# Swapping side chains on a nanobody against ribosomal protein bL9

The target, large ribosomal subunit protein bL9 from Actinomycetota: MQVILKQDVEKIGSRGEIVDVSRGYVRNFLVPRGLAEVATAAKMEEARREIQEAEERDRRMAERAGEVAATLNKSVITIEARTGEDERIFGSITPANIAQAIERARGIRLDRRRVKLDEPIRTLGTHQVPVQVHGEIEASVKVIVVPKL

The starting nanobody: QVQLQESGGGLVQAGGSLRLSCAASERARSYKVMGWFRQGPGKEREFAAAIWWRVPFTYYADSVKGRFTISRDNDKNTVYLQMNSLKPDDTAVYYCAAFNLGDGTDWDGPDLDGYWGQGTQVTVSS

Here is the predicted structure of the unmutated complex.
Amino acid sequence: MQVILKQDVEKIGSRGEIVDVSRGYVRNFLVPRGLAEVATAAKMEEARREIQEAEERDRRMAERAGEVAATLNKSVITIEARTGEDERIFGSITPANIAQAIERARGIRLDRRRVKLDEPIRTLGTHQVPVQVHGEIEASVKVIVVPKL
Amino acid sequence: QVQLQESGGGLVQAGGSLRLSCAASERARSYKVMGWFRQGPGKEREFAAAIWWRVPFTYYADSVKGRFTISRDNDKNTVYLQMNSLKPDDTAVYYCAAFNLGDGTDWDGPDLDGYWGQGTQVTVSS
Repeated sequence: MQVILKQDVEKIGSRGEIVDVSRGYVRNFLVPRGLAEVATAAKMEEARREIQEAEERDRRMAERAGEVAATLNKSVITIEARTGEDERIFGSITPANIAQAIERARGIRLDRRRVKLDEPIRTLGTHQVPVQVHGEIEASVKVIVVPKL
Repeated sequence: QVQLQESGGGLVQAGGSLRLSCAASERARSYKVMGWFRQGPGKEREFAAAIWWRVPFTYYADSVKGRFTISRDNDKNTVYLQMNSLKPDDTAVYYCAAFNLGDGTDWDGPDLDGYWGQGTQVTVSS
């Protein structure tokens, strides 16, 4: 009998896994304790489709990652900031700001977590910003922070 | 009406210097930034240097940083490019430009909104 685990069950499987176990074990132990539910054909098809869709999205991103990295490596992206004294800016430039500027400049959508700043940018001028595009594929985008009038 | 007139181009030996000038009409002051771009033989136009009218800020392409100096004379509405230590690779038509920029502007992108001069030829011989 196939069931979907609702939580980790020792020696059986992990939460969300489809496992084949004896009908008695399902009836007398797993279902009464809320540890599993019977896997209907509809639920198994839905789960399989979700896995396939996730795998397809990841494959498409990997295929495009080289082109994205090449574009980012040659880009010089402008961000305006209000300035104080000594080339310091008011506030800071965050990974989210950089991701938004990249999208505006090149139409490339990146999760802010892919923009790898150790610390927010607090000064005018040129900054080389590492970007993890997908998997092991990385890029470095040049960001120039300029005065906002 | 924006008018930009470049001058100061010419032929110079490698290692030499030239000073370019860009006389701008008063209307050019409505733009935030003045800059120099260049287009070498068989190459695409590329950014060289920029200066802001209202703040003491300049920006240089890596290929010219340390050799070129952009400056301005606000009373004359004129922008200058002092080019030192010239190399044959600096041979190009140099264009003065007046433009604005904002978040996400790509300096080498085709969408840089602005006005351009007619250009002045700089030729650097070996």

The site centers on the target's strands Val76–Glu80 and Lys142–Pro147, flanked by a helix carrying Arg104, Ala105 and Arg106. The nanobody's CDR3 runs alongside the first strand, while CDR2 covers the greasy side chains of the second. Numbering is sequential along each chain rather than by an antibody scheme.

All structures and binding effects here are computed, not measured. Each design is built on the best one so far, called the reference.

## D103S

Relative to the starting reference, D103S makes an equivalent binder in the prediction. The binder's Ser103 keeps the hydrogen bond to the backbone of target Glu80 and removes a negative charge beside it. That relief brings no clear gain, so the swap is set aside.

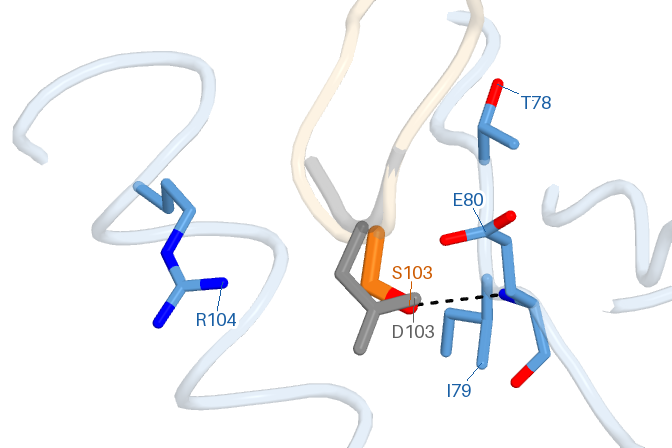
D103S near target Thr78, Ile79 and Glu80, with the old side chain gray, the new one orange and target residues blue. Each close-up shows one of several predicted models, with close polar atoms joined by dashes; only those that persist from model to model count as bonds in the text.

## W107L

The W107L variant shows improved predicted binding. The binder's Trp107 touches target Val76 and Ile144 and hydrogen-bonds to Thr78. Leucine instead rests against Val76 and Thr78 and pairs its backbone with Val76, while binder Gly102 and Gly104 gain backbone hydrogen bonds. The smaller side chain probably lets CDR3 settle against the strand. This becomes the reference.

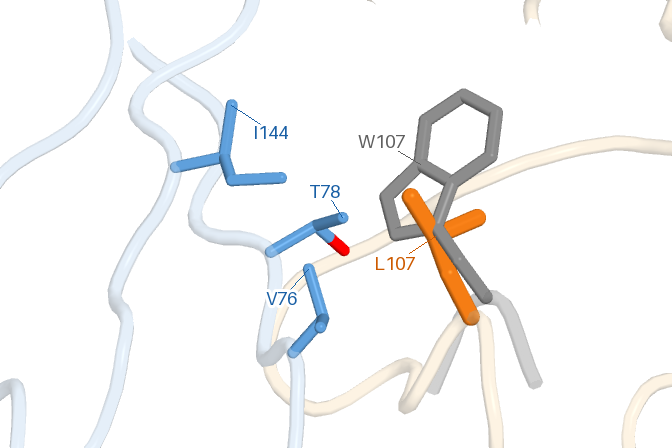
W107L with target Val76, Thr78 and Ile144.

## V55P + P110K

Following V55P + P110K, the binder is expected to bind less tightly. Its Val55 spans target Pro147 and Leu149, but proline reaches only Pro147. Lys110 finds no lasting partner, and binder Asp106 loses its hydrogen bonds to target Ser75 and Val76. Either swap could be responsible.

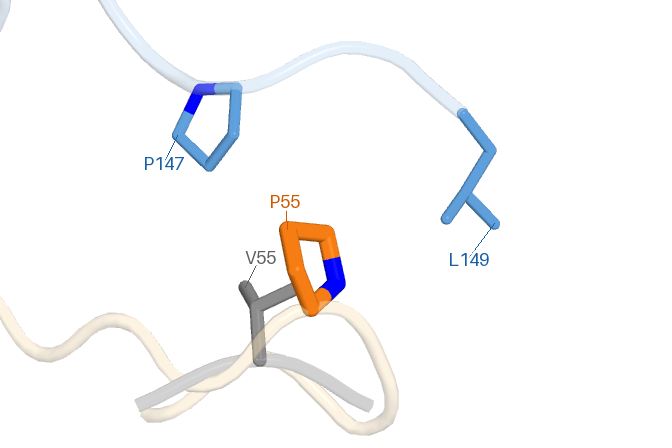
V55P with target Pro147 and Leu149.

## Y59V + D106S

Should Y59V + D106S be adopted, the model holds the target about equally tightly. Binder Val59 keeps target Ile144 but loses Val76. Ser106 gives up the aspartate's links to target Ser75, Val76 and Arg106, yet binder Asp108 picks up those same partners, which may explain the tie. The reference stays.

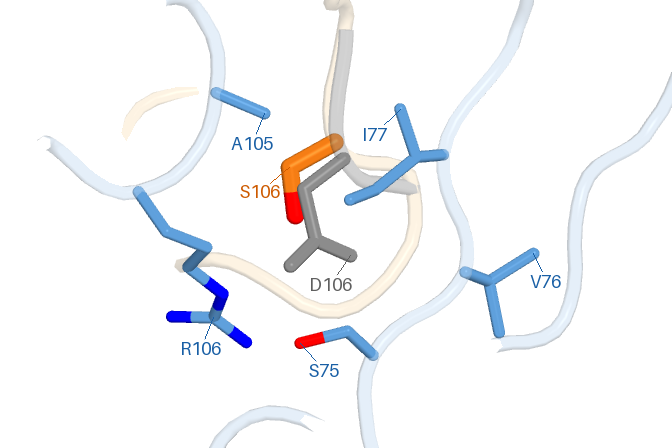
D106S with target Ser75, Val76 and Arg106.

## V55R

With V55R, predicted binding goes down. The binder's arginine still touches target Pro147 and Leu149 and adds a hydrogen bond to Thr83, so the contacts don't explain the loss. A long, charged side chain may suit this nonpolar patch less well than valine.

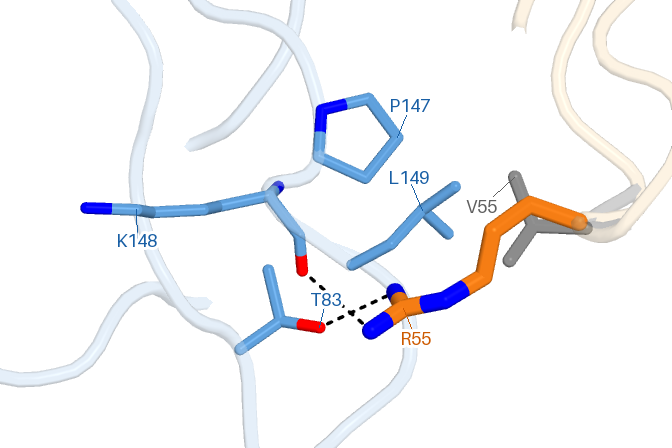
V55R with target Thr83, Pro147 and Leu149.

## T105A

I'd call T105A a loser for predicted binding. Binder Ala105 still pairs backbone to backbone with target Thr78, but the threonine's additional hydrogen bond there disappears. Threonine's branched side chain also favors an extended backbone, which may help CDR3 lie along the strand.

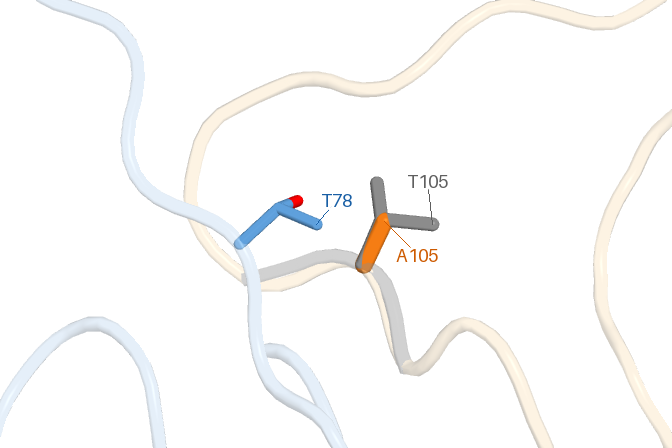
T105A beside target Thr78.

## T105K + P110R

Relative to the reference, T105K + P110R makes a poorer predicted binder. Lys105 preserves the hydrogen bonds to target Thr78, and Arg110 has no stable partner. Elsewhere, binder Asp106 gains target Ile77, but Leu107 slips off Thr78 and Arg54 off Leu149, suggesting a shift in how the loops sit.

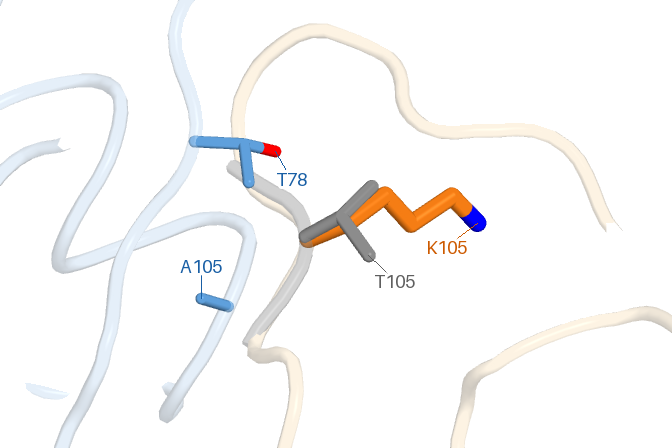
T105K with target Thr78 and Ala105.

## F57Y + L101R

The F57Y + L101R variant shows sharply reduced binding in the model. Binder Tyr57 trades target Leu124 for Ile144. Leu101 sits against target Thr78 and Val146, whereas arginine only grazes Thr78 and Glu80. Both swaps bring polar groups to a largely nonpolar surface, a plausible cost that can't be divided between them.

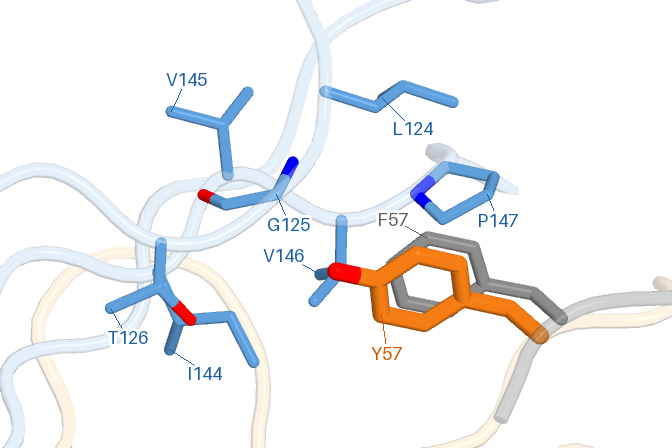
F57Y with target Leu124, Ile144, Val146 and Pro147.

## T105R

Following T105R, the binder is predicted to bind less tightly. As with lysine, the hydrogen bonds to target Thr78 survive while binder Leu107 loses touch with it. Alanine, lysine and arginine all lack threonine's branch near the backbone, so shape may be what matters here.

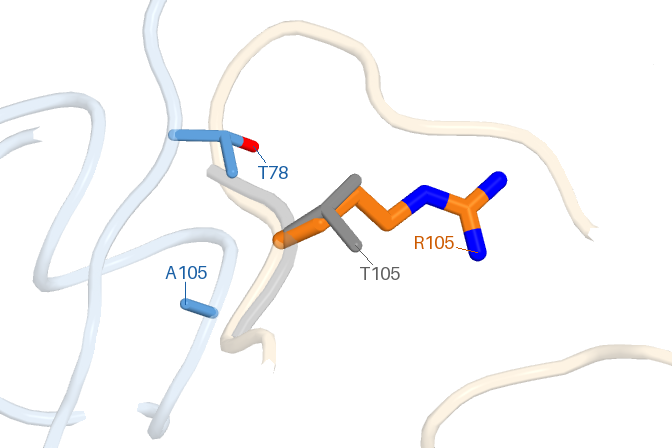
T105R with target Thr78 and Ala105.

## Y59K + D106S

Should Y59K + D106S be adopted, the computed grip is far weaker. The nanobody docks differently, with its Lys59 forming a salt bridge to target Glu55 and its Ser106 hydrogen-bonding to Asp58. D106S was tolerated alongside Val59, which points to lysine, at least in this pairing.

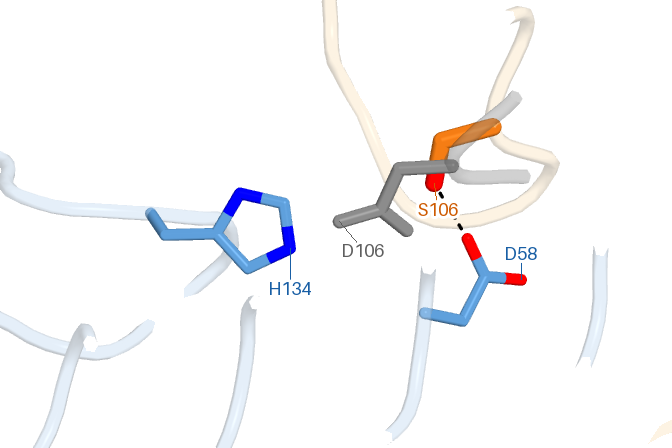
D106S near target Asp58 and His134, with the old binder laid onto the new pose.

## L101F + G104T

With L101F + G104T, predicted binding drops steeply. Binder Phe101 keeps leucine's partners, target Thr78 and Val146. Thr104 leans on the helix at Ala101 and Arg104 but loses glycine's backbone bonds to Thr78 and Ala105, and binder Asp103 and Asp106 lose hydrogen bonds too. Crowding at 104 is a likely cause, though phenylalanine may contribute.

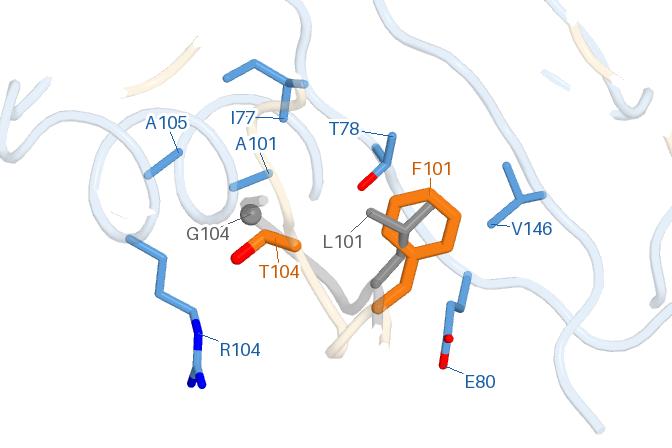
L101F + G104T with target Thr78, Ala101, Arg104, Ala105 and Val146.

## L101V + D103S

I'd call L101V + D103S a winner for predicted binding. Binder Val101 keeps target Thr78 and releases Val146. Ser103 retains Ile79 and the Glu80 backbone, sheds the charge repulsion and adds a backbone hydrogen bond to target Arg104. D103S alone was neutral on an earlier reference, so neither swap can claim the gain. Both carry forward.

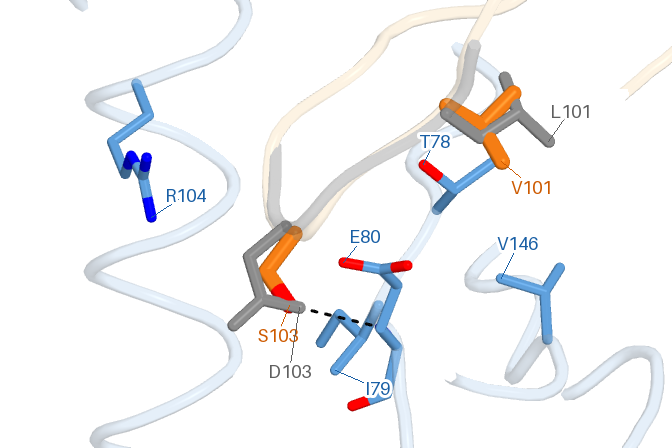
L101V + D103S with target Thr78, Ile79, Glu80, Arg104 and Val146.

## W52V + F57W

Against the new reference, W52V + F57W makes a poorer binder in the model. The binder's Trp52 and Phe57 both cover target Val146, and neither replacement does: Val52 moves to Leu149, and Trp57 lies against Leu124 and Pro147. Binder Lys32 also loses its salt bridge to target Glu80. A new one between binder Glu44 and target Lys74 apparently doesn't compensate.

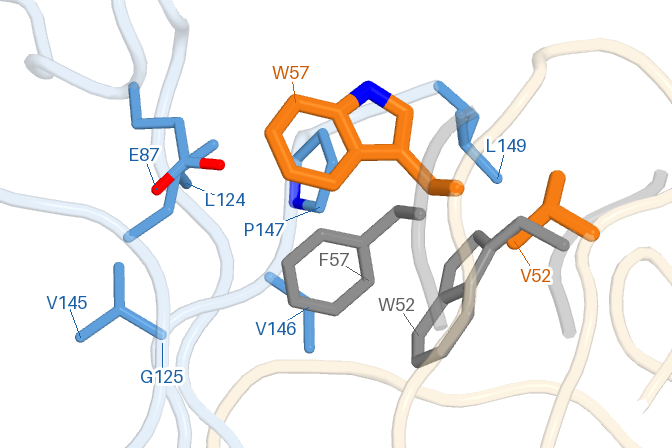
W52V + F57W with target Leu124, Val146, Pro147 and Leu149.

## S103T

The S103T variant shows essentially unchanged predicted binding. Threonine keeps target Ile79 and the Glu80 backbone but drops the bond to Arg104, and binder Val101 leaves Thr78. The position seems tolerant of small polar residues. Serine stays.

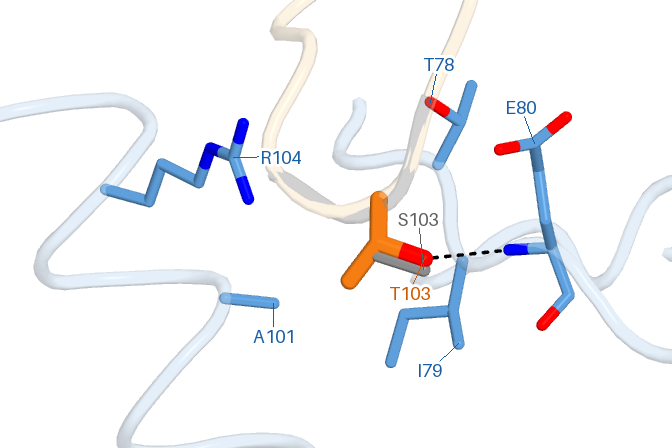
S103T with target Ile79, Glu80 and Arg104.

## G104D + T105G

Following G104D + T105G, the binder is expected to bind far less tightly. Its Asp104 makes no lasting contact, and both positions lose their backbone-to-backbone pairing with target Thr78, though Gly105 keeps another hydrogen bond to it. Binder Ser103 and Asp106 also lose bonds, as if the loop were peeling away.

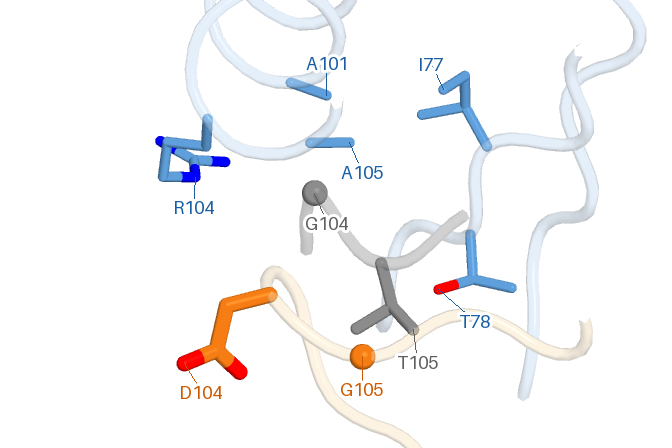
G104D + T105G with target Thr78, Arg104 and Ala105.

## Y59R + D108N

Should Y59R + D108N be adopted, the target is predicted to be held more tightly. Binder Arg59 keeps target Ile144 and exchanges Val76 for Gly125, with no salt bridge. Asp108 only brushes the target, whereas asparagine, which can donate a hydrogen bond, engages the Lys74 backbone. Either may supply the gain, and both join the reference.

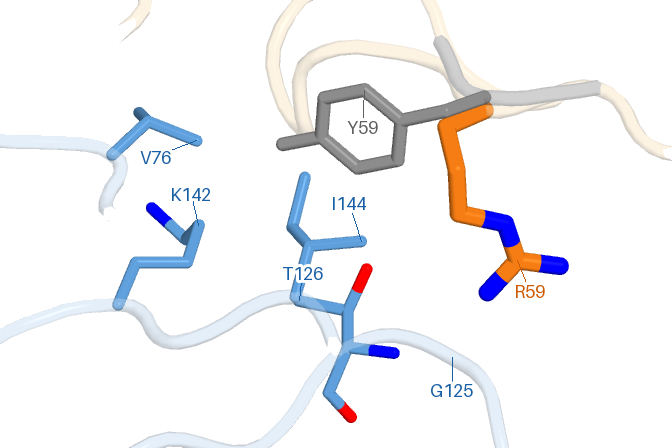
Y59R with target Val76, Gly125 and Ile144.

## G104N + T105S

With G104N + T105S, computed binding falls a long way. The nanobody takes a different pose, its Asn104 skimming target Glu55 and its Ser105 hydrogen-bonding to Asp58. Pairing with Thr78 is gone, again suggesting that this stretch depends on its original side chains.

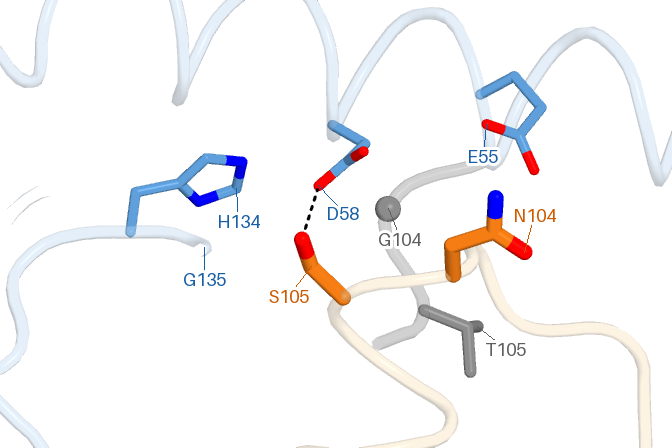
G104N + T105S near target Glu55 and Asp58, with the old binder laid onto the new pose.

## The resulting nanobody

The best design carries Y59R + L101V + D103S + W107L + D108N. It is predicted to bind far better than the start, with a confidently modelled interface.

Its sequence: QVQLQESGGGLVQAGGSLRLSCAASERARSYKVMGWFRQGPGKEREFAAAIWWRVPFTRYADSVKGRFTISRDNDKNTVYLQMNSLKPDDTAVYYCAAFNVGSGTDLNGPDLDGYWGQGTQVTVSS

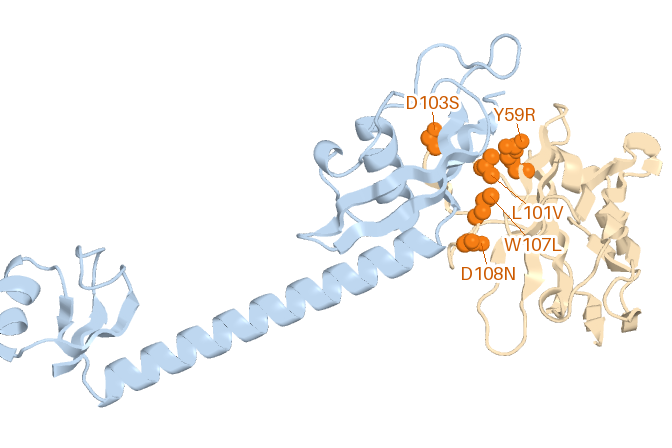
The final complex, with the target pale blue, the binder pale orange and side chains that differ from the start as orange spheres.

## What this target wants

Above all, the predictions favor a CDR3 that hydrogen-bonds along the target's Val76–Glu80 strand. In the binder, that means glycine at 104, threonine at 105 and leucine rather than tryptophan at 107. Every design replacing Gly104 fares far worse, although each also carries a second swap, and every design replacing Thr105 loses ground.

Around that core, the models favor a compact nonpolar residue at 101 and a small polar one at 103. Binder Asp106 links to target Ser75, Val76 and Arg106, though Asp108 can apparently stand in. Arg59 and Asn108 are favored as a pair.

The binder's Trp52, Val55 and Phe57 supply nonpolar cover for target Leu124, Val146, Pro147 and Leu149. Around them, binder Lys32, Glu44 and Asp62 form salt bridges with target Glu80, Lys74 and Lys142, respectively.

The predictions argue against adding a side chain at 104, uncovering target Val146 in the CDR2 patch, or placing long positive residues at 55, 101 or 105. Backbone pairing and a close fit seem to count for more here than added charge.